# Antibody mutations against an IS110 family transposase

The target is an IS110 family transposase from Corynebacterium, possibly one domain of it: MAYDFVIGMDVGKYFHHACVLDPQGRQVLSKRINQHEGSLRKIFGKFLTSDAEVLVVVDQPNNIGRLTVTVAQAIGADVRYLPGL

Starting antibody Fv, numbered sequentially along each chain: VH: QVQLVQSGAEVKKPGSSVKVSCKASGGSLDDYTISWVRQAPGQGLEWMGGIIPDAGYTNYAQKFQGRVTITADESTSTAYMELSSLRSEDTAVYYCARVEGLYSYSTGRYSRGMDIWGQGTTVTVSS VL: QSALTQPASVSASPGQSITISCTGTSSDVGRLKSVSWYQQHPGKAPKLLIFDVSRRPSGVSHRFSGSKSGNTASLTISGLQAEDEADYYCSSDGRYFINVFGTGTKVTVL

A model of the two together, with the target as the first chain:
């Protein structure tokens, strides 16, 4: 499946680093995001329209990354784990 | 309360360009998307394009691709729309609008609505 | 991009109900997955009435309701009042935050 945006998340204990790629693979956003549900919903929501296909890629899906994975799934993004992001 | 205030009316000649400003107050541009919509006299609303200000990411309606440029200056909380190679049919009121992603806990989806609009900028293109 | 199709005009007497249709196409934008409705009085900017097919923003009268069936969305105005005389537009969004508006409906209160 082709994605409209890909959001790479380097998850951390207190904050994350988000990198957003457009359909041409260009980086359109690089931003530090606090480990809070509201902050995660805000960044993901900028790119998620009703018809958008958004992929969130996390480097750690369990423990530290659990909130990120849970929020991404709840708003309708696909989630993948890629070790060594 | 966020308000969008647009620049004043413009009278332009065919072939020239116009740049309309849209200043947000009471909030940051980083928090939302800005769309530009125009309305020719007696006609309906026509979406022109939009910008995600903190990403600088833009997309345009196919009709305007190549003639429209939308930008944002986060330091002044101002978005801009520039339309080039003006023709008489570009005579219209030009609006900016905030596009807010509104989360629905009942459906688990985001919905987008233009919930705050600027007052409009009249652009008249005449010989 | 094609506009969403709306009736050109609808009229009714005060106190009656009217329904305005908005028909999409098979394109990504025209599928009506997320529909909003806007009211516009002459000389004024549009005002958001309905988003996400049927939700009202704070401050919008319960007399306005939205629904969708198949590829057709509907705005219903119940208890029609003189101030409801305006133009009404549906809108749908698609991929990459692209939007399309309906052709517009003039509501006349008789």
């Amino acid at each position: 499946m082709a994605y409209d945006f890909v959001i790479g998340m380097d998850v951390g204990k207190y904050f994350h680093h988000a990198c957003v790629l457009d359909p041409q693979g260009r980086q359109v956003l690089s931003k530090r995001i606090n480990q809070h549900e509201g902050s995660l919903r805000k960044i993901f929501g900028k790119f998620l329209t009703s018809d958008a296909e958004v992929l969130v890629v996390v480097d750690q899906p369990n423990n530290i990354g659990r909130l990120t994975v849970t929020v991404a799934q709840a708003i309708g993004a696909d989630v993948r784990y890629l070790p060594g992001l | 309360q966020v308000q969008l205030v647009q620049s004043g009316a413009e009278v332009k000649k065919p072939g020239s360009s116009v740049k309309v400003s849209c200043k947000a107050s009471g909030g940051s541009l980083d928090d939302y998307t800005i769309s530009w919509v125009r309305q020719a006299p007696g006609q309906g609303l026509e979406w022109m394009g939009g910008i995600i200000p903190d990403a600088g990411y833009t997309n345009y309606a196919q009709k305007f691709q190549g003639r429209v440029t939308i930008t944002a200056d986060e330091s002044t909380s101002t978005a801009y729309m520039e339309l080039s190679s003006l023709r008489s049919e570009d005579t219209a009121v030009y609006y900016c609008a905030r596009v807010e992603g509104l989360y629905s806990y009942s459906t688990g989806r985001y919905s987008r609505g233009m919930d705050i609009w600027g007052q409009g900028t009249t652009v008249t293109v005449s010989s | 991009q094609s506009a969403l199709t709306q009736p050109a005009s609808v009229s009714a007497s005060p106190g009656q109900s009217i329904t305005i249709s908005c028909t999409g196409t098979s394109s990504d934008v025209g599928r009506l997955k997320s529909v909003s409705w806007y009211q516009q009085h002459p000389g004024k900017a549009p005002k958001l009435l309905i988003f996400d097919v049927s939700r009202r923003p704070s401050g919008v009268s319960h007399r306005f309701s939205g629904s969708k069936s198949g590829n057709t969305a509907s705005l219903t105005i119940s208890g029609l009042q003189a101030e409801d005389e305006a133009d009404y537009y549906c809108s749908s969004d698609g991929r990459y935050f692209i939007n399309v508006f309906g052709t517009g409906t003039k509501v006349t209160v008789l």

All structures here are modeled, so every binding effect is a prediction rather than a measurement.

## Heavy D54A and light D28E

Problem: How do heavy D54A (CDR-H2) and light D28E (CDR-L1) compare with the start?

Solution: The candidate ranks worse. Heavy D54 forms salt bridges with target K31 and K46, which alanine cannot make; light D28 only grazes target D51. Lost charge pairing may matter, but the new pose is unreliable.

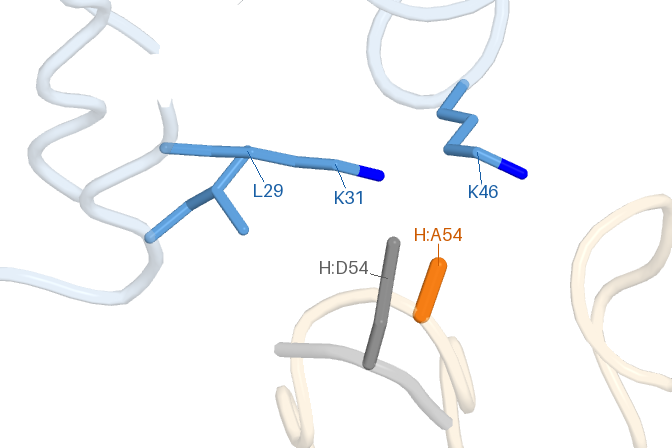
Heavy D54A near target L29, K31 and K46, with old side chains gray, new ones orange and target residues blue. These views use one predicted model apiece and draw its polar contacts as dashes; some don't hold up in repeat predictions, and the text doesn't count them.

## Heavy Y110H and light D93L

Problem: What do heavy Y110H (CDR-H3) and light D93L (CDR-L3) do?

Solution: Predicted affinity decreases, and no dependable pose emerges. Heavy Y110 hydrogen-bonds to the target R41 backbone and rests against G45 and I75. Histidine is shorter, and leucine cannot reproduce light D93's hydrogen bonds to target S50.

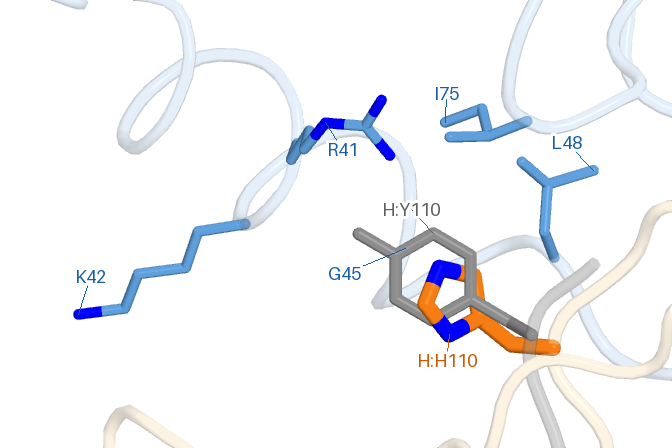
Heavy Y110H beside target R41, G45 and I75.

## Heavy Y110F and light R95E

Problem: Do heavy Y110F and light R95E (CDR-L3) help?

Solution: The calculation disfavors them, leaving the pose uncertain. Phenylalanine lacks tyrosine's hydrogen-bonding hydroxyl. Light R95 pairs with target D4 and lies against D51, acids that could repel glutamate.

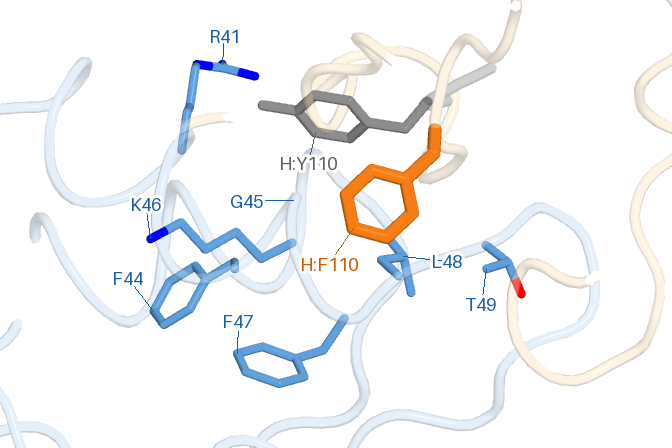
Heavy Y110F, overlaid on the earlier pose, near target R41 and G45.

## Light D93K and Y96G

Problem: How do light D93K and Y96G, both in CDR-L3, fare?

Solution: They rank worse, without a trustworthy pose. Glycine removes a side chain that hydrogen-bonds to target D4 and covers F5 and P23, while lysine reverses the charge beside target S50. The starting design remains the current lead.

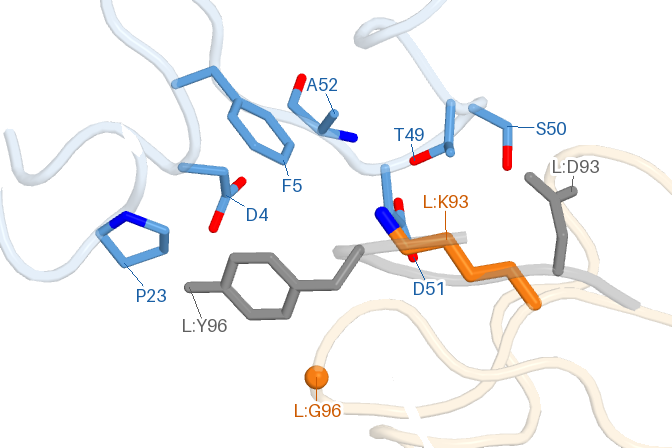
Light Y96G and D93K, overlaid on the earlier pose, near target D4, F5, P23 and S50.

## Heavy D30S and I52L

Problem: What follows from heavy D30S (CDR-H1) and I52L (CDR-H2)?

Solution: Predicted affinity increases, making this the current lead. Heavy 30 loses its backbone hydrogen bond to target K46, and heavy 52 moves from target F47 to brush V28 and L29. Heavy Y57 leaves target F5 to engage D22 and R26. This repositioning may explain the gain, though neither mutation is isolated.

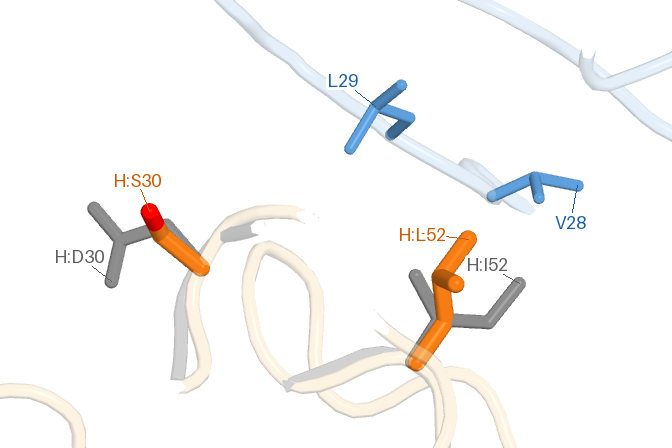
Heavy I52L and D30S, with the old binder overlaid on the new pose, and target V28 and L29.

## Heavy G101H

Problem: Is heavy G101H, in CDR-H3, an improvement?

Solution: It ranks better and is carried forward. Glycine has no stable target contact, whereas histidine lies against target K46, probably filling unused space. Heavy R112 also gains a hydrogen bond to target T49.

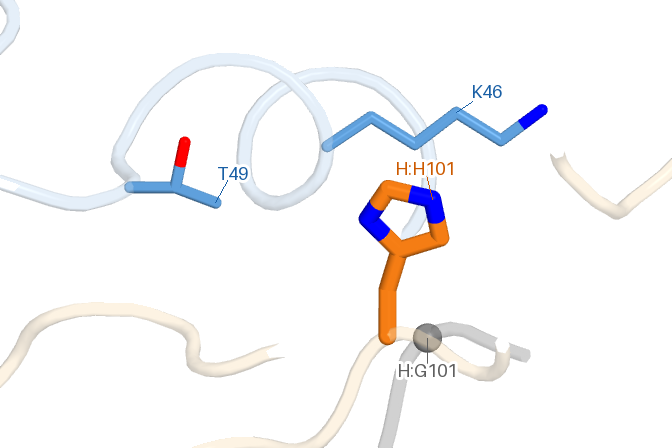
Heavy G101H beside target K46 and T49.

## Heavy G108V and light F97Y

Problem: How do heavy G108V (CDR-H3) and light F97Y (CDR-L3) compare with the current lead?

Solution: Predicted affinity is lower. Valine firms up a marginal contact with target I75. Tyrosine keeps target F47 and hydrogen-bonds to the K46 backbone, but loses F5, perhaps the costlier change.

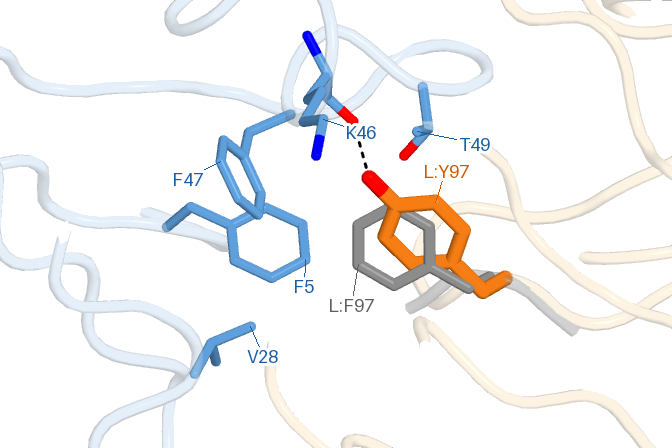
Light F97Y near target F5, K46 and F47.

## Heavy Y57V and light Y96D

Problem: What happens with heavy Y57V (CDR-H2) and light Y96D?

Solution: The candidate ranks far worse and has no credible pose. Valine cannot supply heavy Y57's hydrogen bonds to target D22 and R26. Aspartate replaces the ring covering target F5 and P23, and may repel D4.

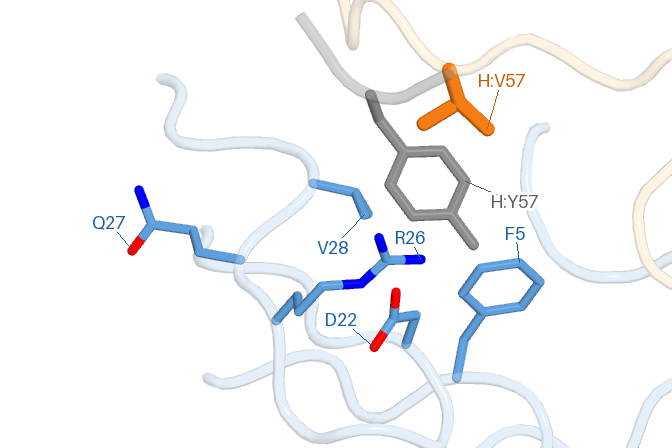
Heavy Y57V near target D22, R26 and V28.

## Heavy S30D and T33V

Problem: What is the effect of heavy S30D and T33V in CDR-H1?

Solution: The calculation favors this pair, which becomes the current lead. The restored aspartate only skims target K31, and heavy 33 has no lasting target contact before or after. Heavy L52 now settles against target L29 and K46, suggesting an indirect benefit.

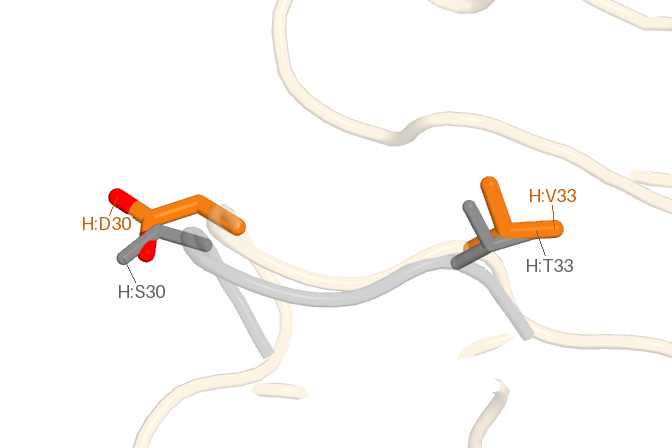
Heavy S30D and T33V, with no target residue close enough to draw.

## Light R55K

Problem: Does light R55K, in CDR-L2, matter?

Solution: Predicted affinity decreases, although neither residue steadily touches the target. Heavy R112 and light G94 lose hydrogen bonds to target S50, but the contacts do not show why.

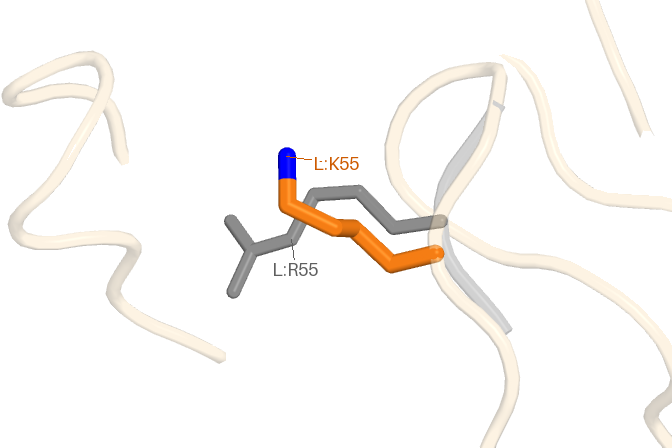
Light R55K, with no target residue within drawing range.

## Heavy Y110H and light R95Y

Problem: How does heavy Y110H fare alongside light R95Y?

Solution: By the model, binding is far less likely, and the pose is unresolved. Histidine shrinks the ring lying against target G45, and tyrosine cannot replace light R95's salt bridge with target D4.

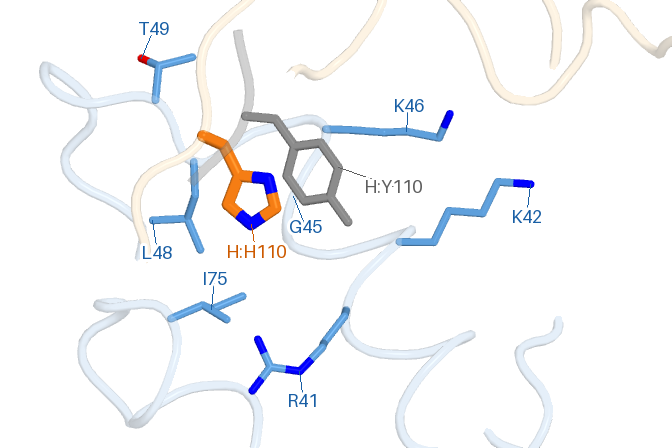
Heavy Y110H near target G45, K46 and L48.

## Heavy A55S and light R95P

Problem: What do heavy A55S (CDR-H2) and light R95P bring?

Solution: Predicted affinity is much lower. Heavy 55 trades contact with target Q27 for L29 and a hydrogen bond to the V28 backbone. Proline touches target D51 but forfeits arginine's backbone bond there and its D4 salt bridge. Every replacement of light R95 removes the positive charge, a plausible shared cost.

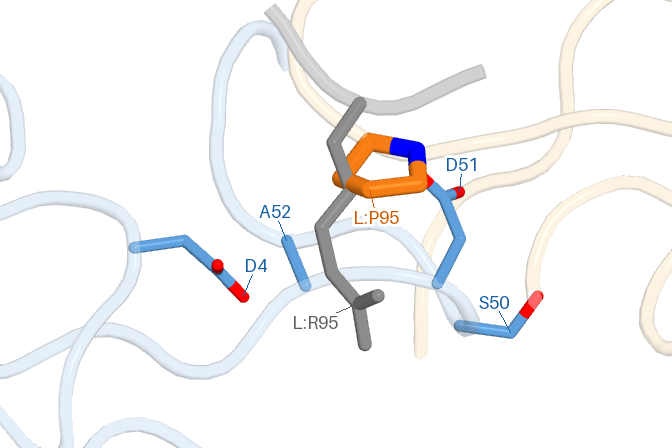
Light R95P near target D4 and D51.

## Light K33P and G94Y

Problem: Where do light K33P (CDR-L1) and G94Y (CDR-L3) rank?

Solution: They rank about level, so the current lead stays. Proline, like lysine, contacts target S50 and D51, while tyrosine loses glycine's backbone hydrogen bond to S50. New contacts from heavy R109 and Y110 may compensate.

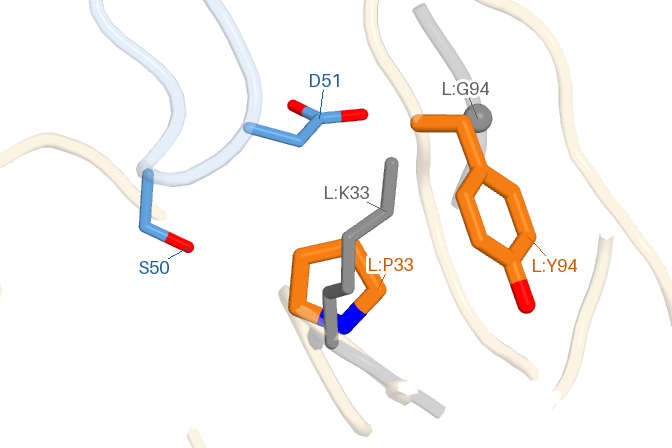
Light K33P and G94Y beside target S50 and D51.

## Heavy D54Y and light F97Y

Problem: What results from heavy D54Y with light F97Y?

Solution: The pair is disfavored by the calculation. Heavy Y54 spreads over target L29, K31 and K46 but loses aspartate's hydrogen bond to the S30 backbone. Light Y97 bonds to the target K46 backbone yet leaves F5 and F47. Either loss could be responsible.

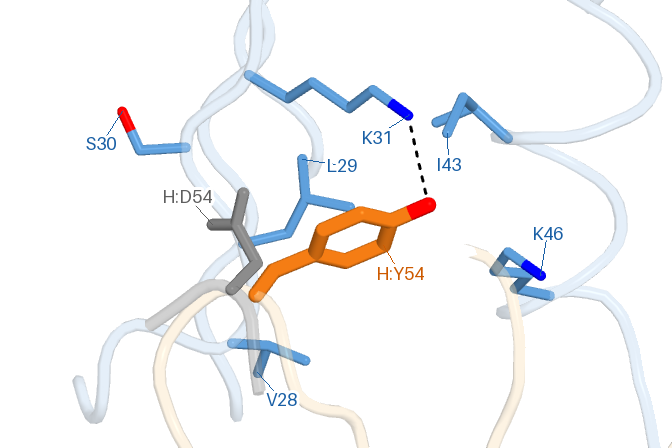
Heavy D54Y near target L29, S30, K31 and K46.

## Heavy H101E

Problem: How does heavy H101E compare?

Solution: Predicted affinity is essentially unchanged, and histidine stays. Glutamate keeps the contact with target K46 and adds a salt bridge. Occupying this space seems to matter more than charge.

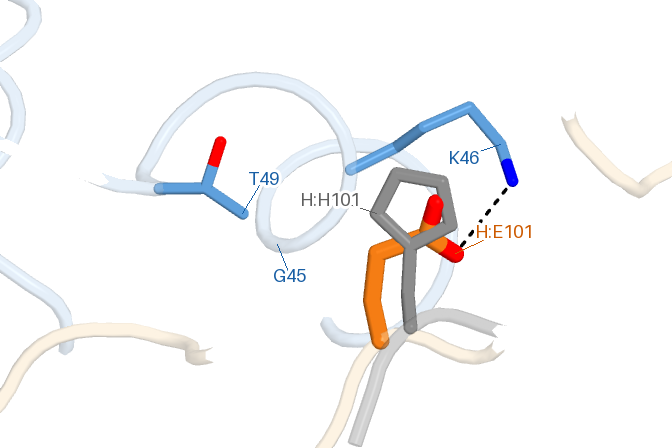
Heavy H101E beside target K46.

## Heavy L52F

Problem: What does heavy L52F do?

Solution: It ranks worse. Both side chains touch target V28, L29 and K46, so the local contacts offer no explanation. The larger ring may shift the fit, as heavy R112 loses its hydrogen bond to target S50.

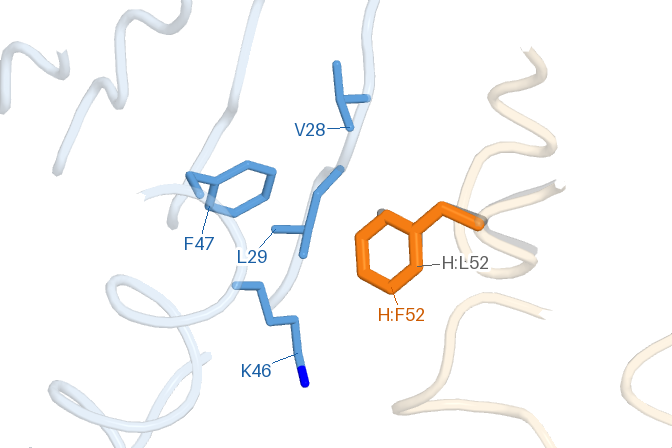
Heavy L52F near target V28, L29 and K46.

## Light R31N

Problem: Does light R31N, in CDR-L1, change anything?

Solution: Predicted affinity holds about steady, and the mutation is not kept. Neither residue maintains target contact. Several hydrogen bonds to target S50 disappear, perhaps offset by heavy R109 bonding there and heavy D31 pairing with target K42.

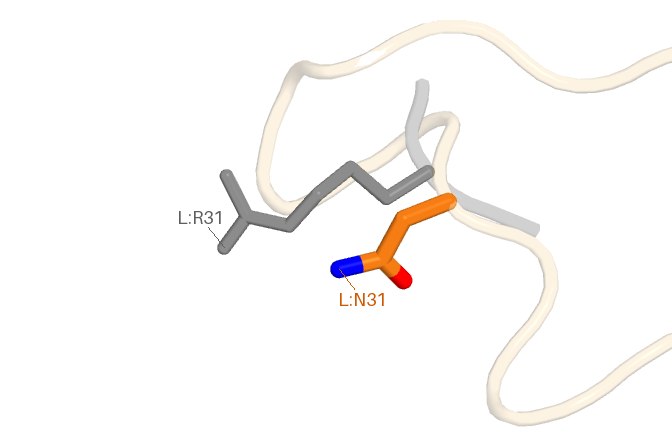
Light R31N, with no target residue near enough to show.

## Light D93L and F97I

Problem: How do light D93L and F97I perform?

Solution: Predicted affinity decreases sharply. Light 93 goes from grazing target S50 to lying against D51, while isoleucine loses phenylalanine's contacts with target F5 and F47. Losing that aromatic packing is a likely contributor.

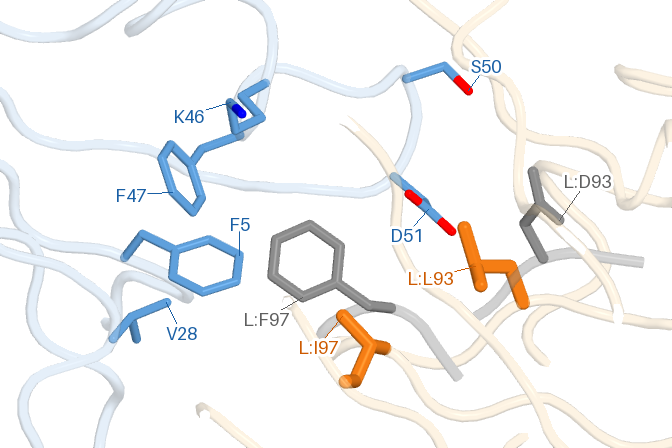
Light F97I and D93L near target F5, F47, S50 and D51.

## What the target wants

The best design carries heavy T33V, I52L and G101H. It ranks far better than the start, with a moderately confident modeled interface.

Final sequence: VH: QVQLVQSGAEVKKPGSSVKVSCKASGGSLDDYVISWVRQAPGQGLEWMGGILPDAGYTNYAQKFQGRVTITADESTSTAYMELSSLRSEDTAVYYCARVEHLYSYSTGRYSRGMDIWGQGTTVTVSS VL: QSALTQPASVSASPGQSITISCTGTSSDVGRLKSVSWYQQHPGKAPKLLIFDVSRRPSGVSHRFSGSKSGNTASLTISGLQAEDEADYYCSSDGRYFINVFGTGTKVTVL

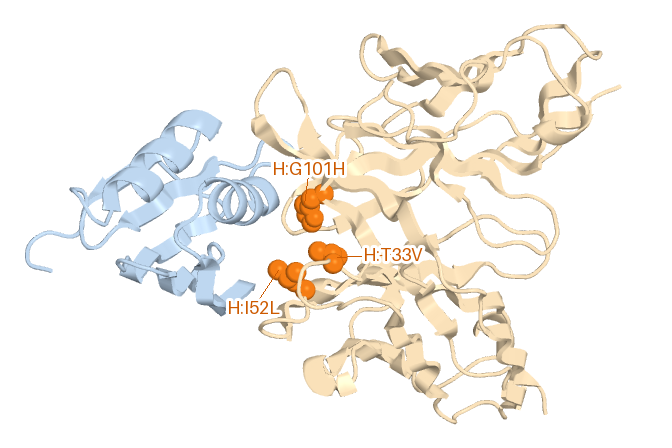
The final complex, with the target pale blue, the binder pale orange and changed side chains as orange spheres.

The predictions favor leucine at heavy 52 against target V28, L29 and K46, and histidine or glutamate over glycine at heavy 101 beside K46. They also favor keeping heavy D54 by target S30, heavy Y57 at target D22 and R26, and heavy Y110 against target G45.

On the light chain, they favor positive R95 by target D4 and D51, with aromatic Y96 and F97 covering target F5, P23 and F47. These preferences for retained residues are tentative because they come from paired mutations.

The calculations argue against acids facing target D4, shrinking the interface aromatics, tyrosine at light 97 and phenylalanine at heavy 52. An extra hydrogen bond or salt bridge does not by itself raise predicted affinity.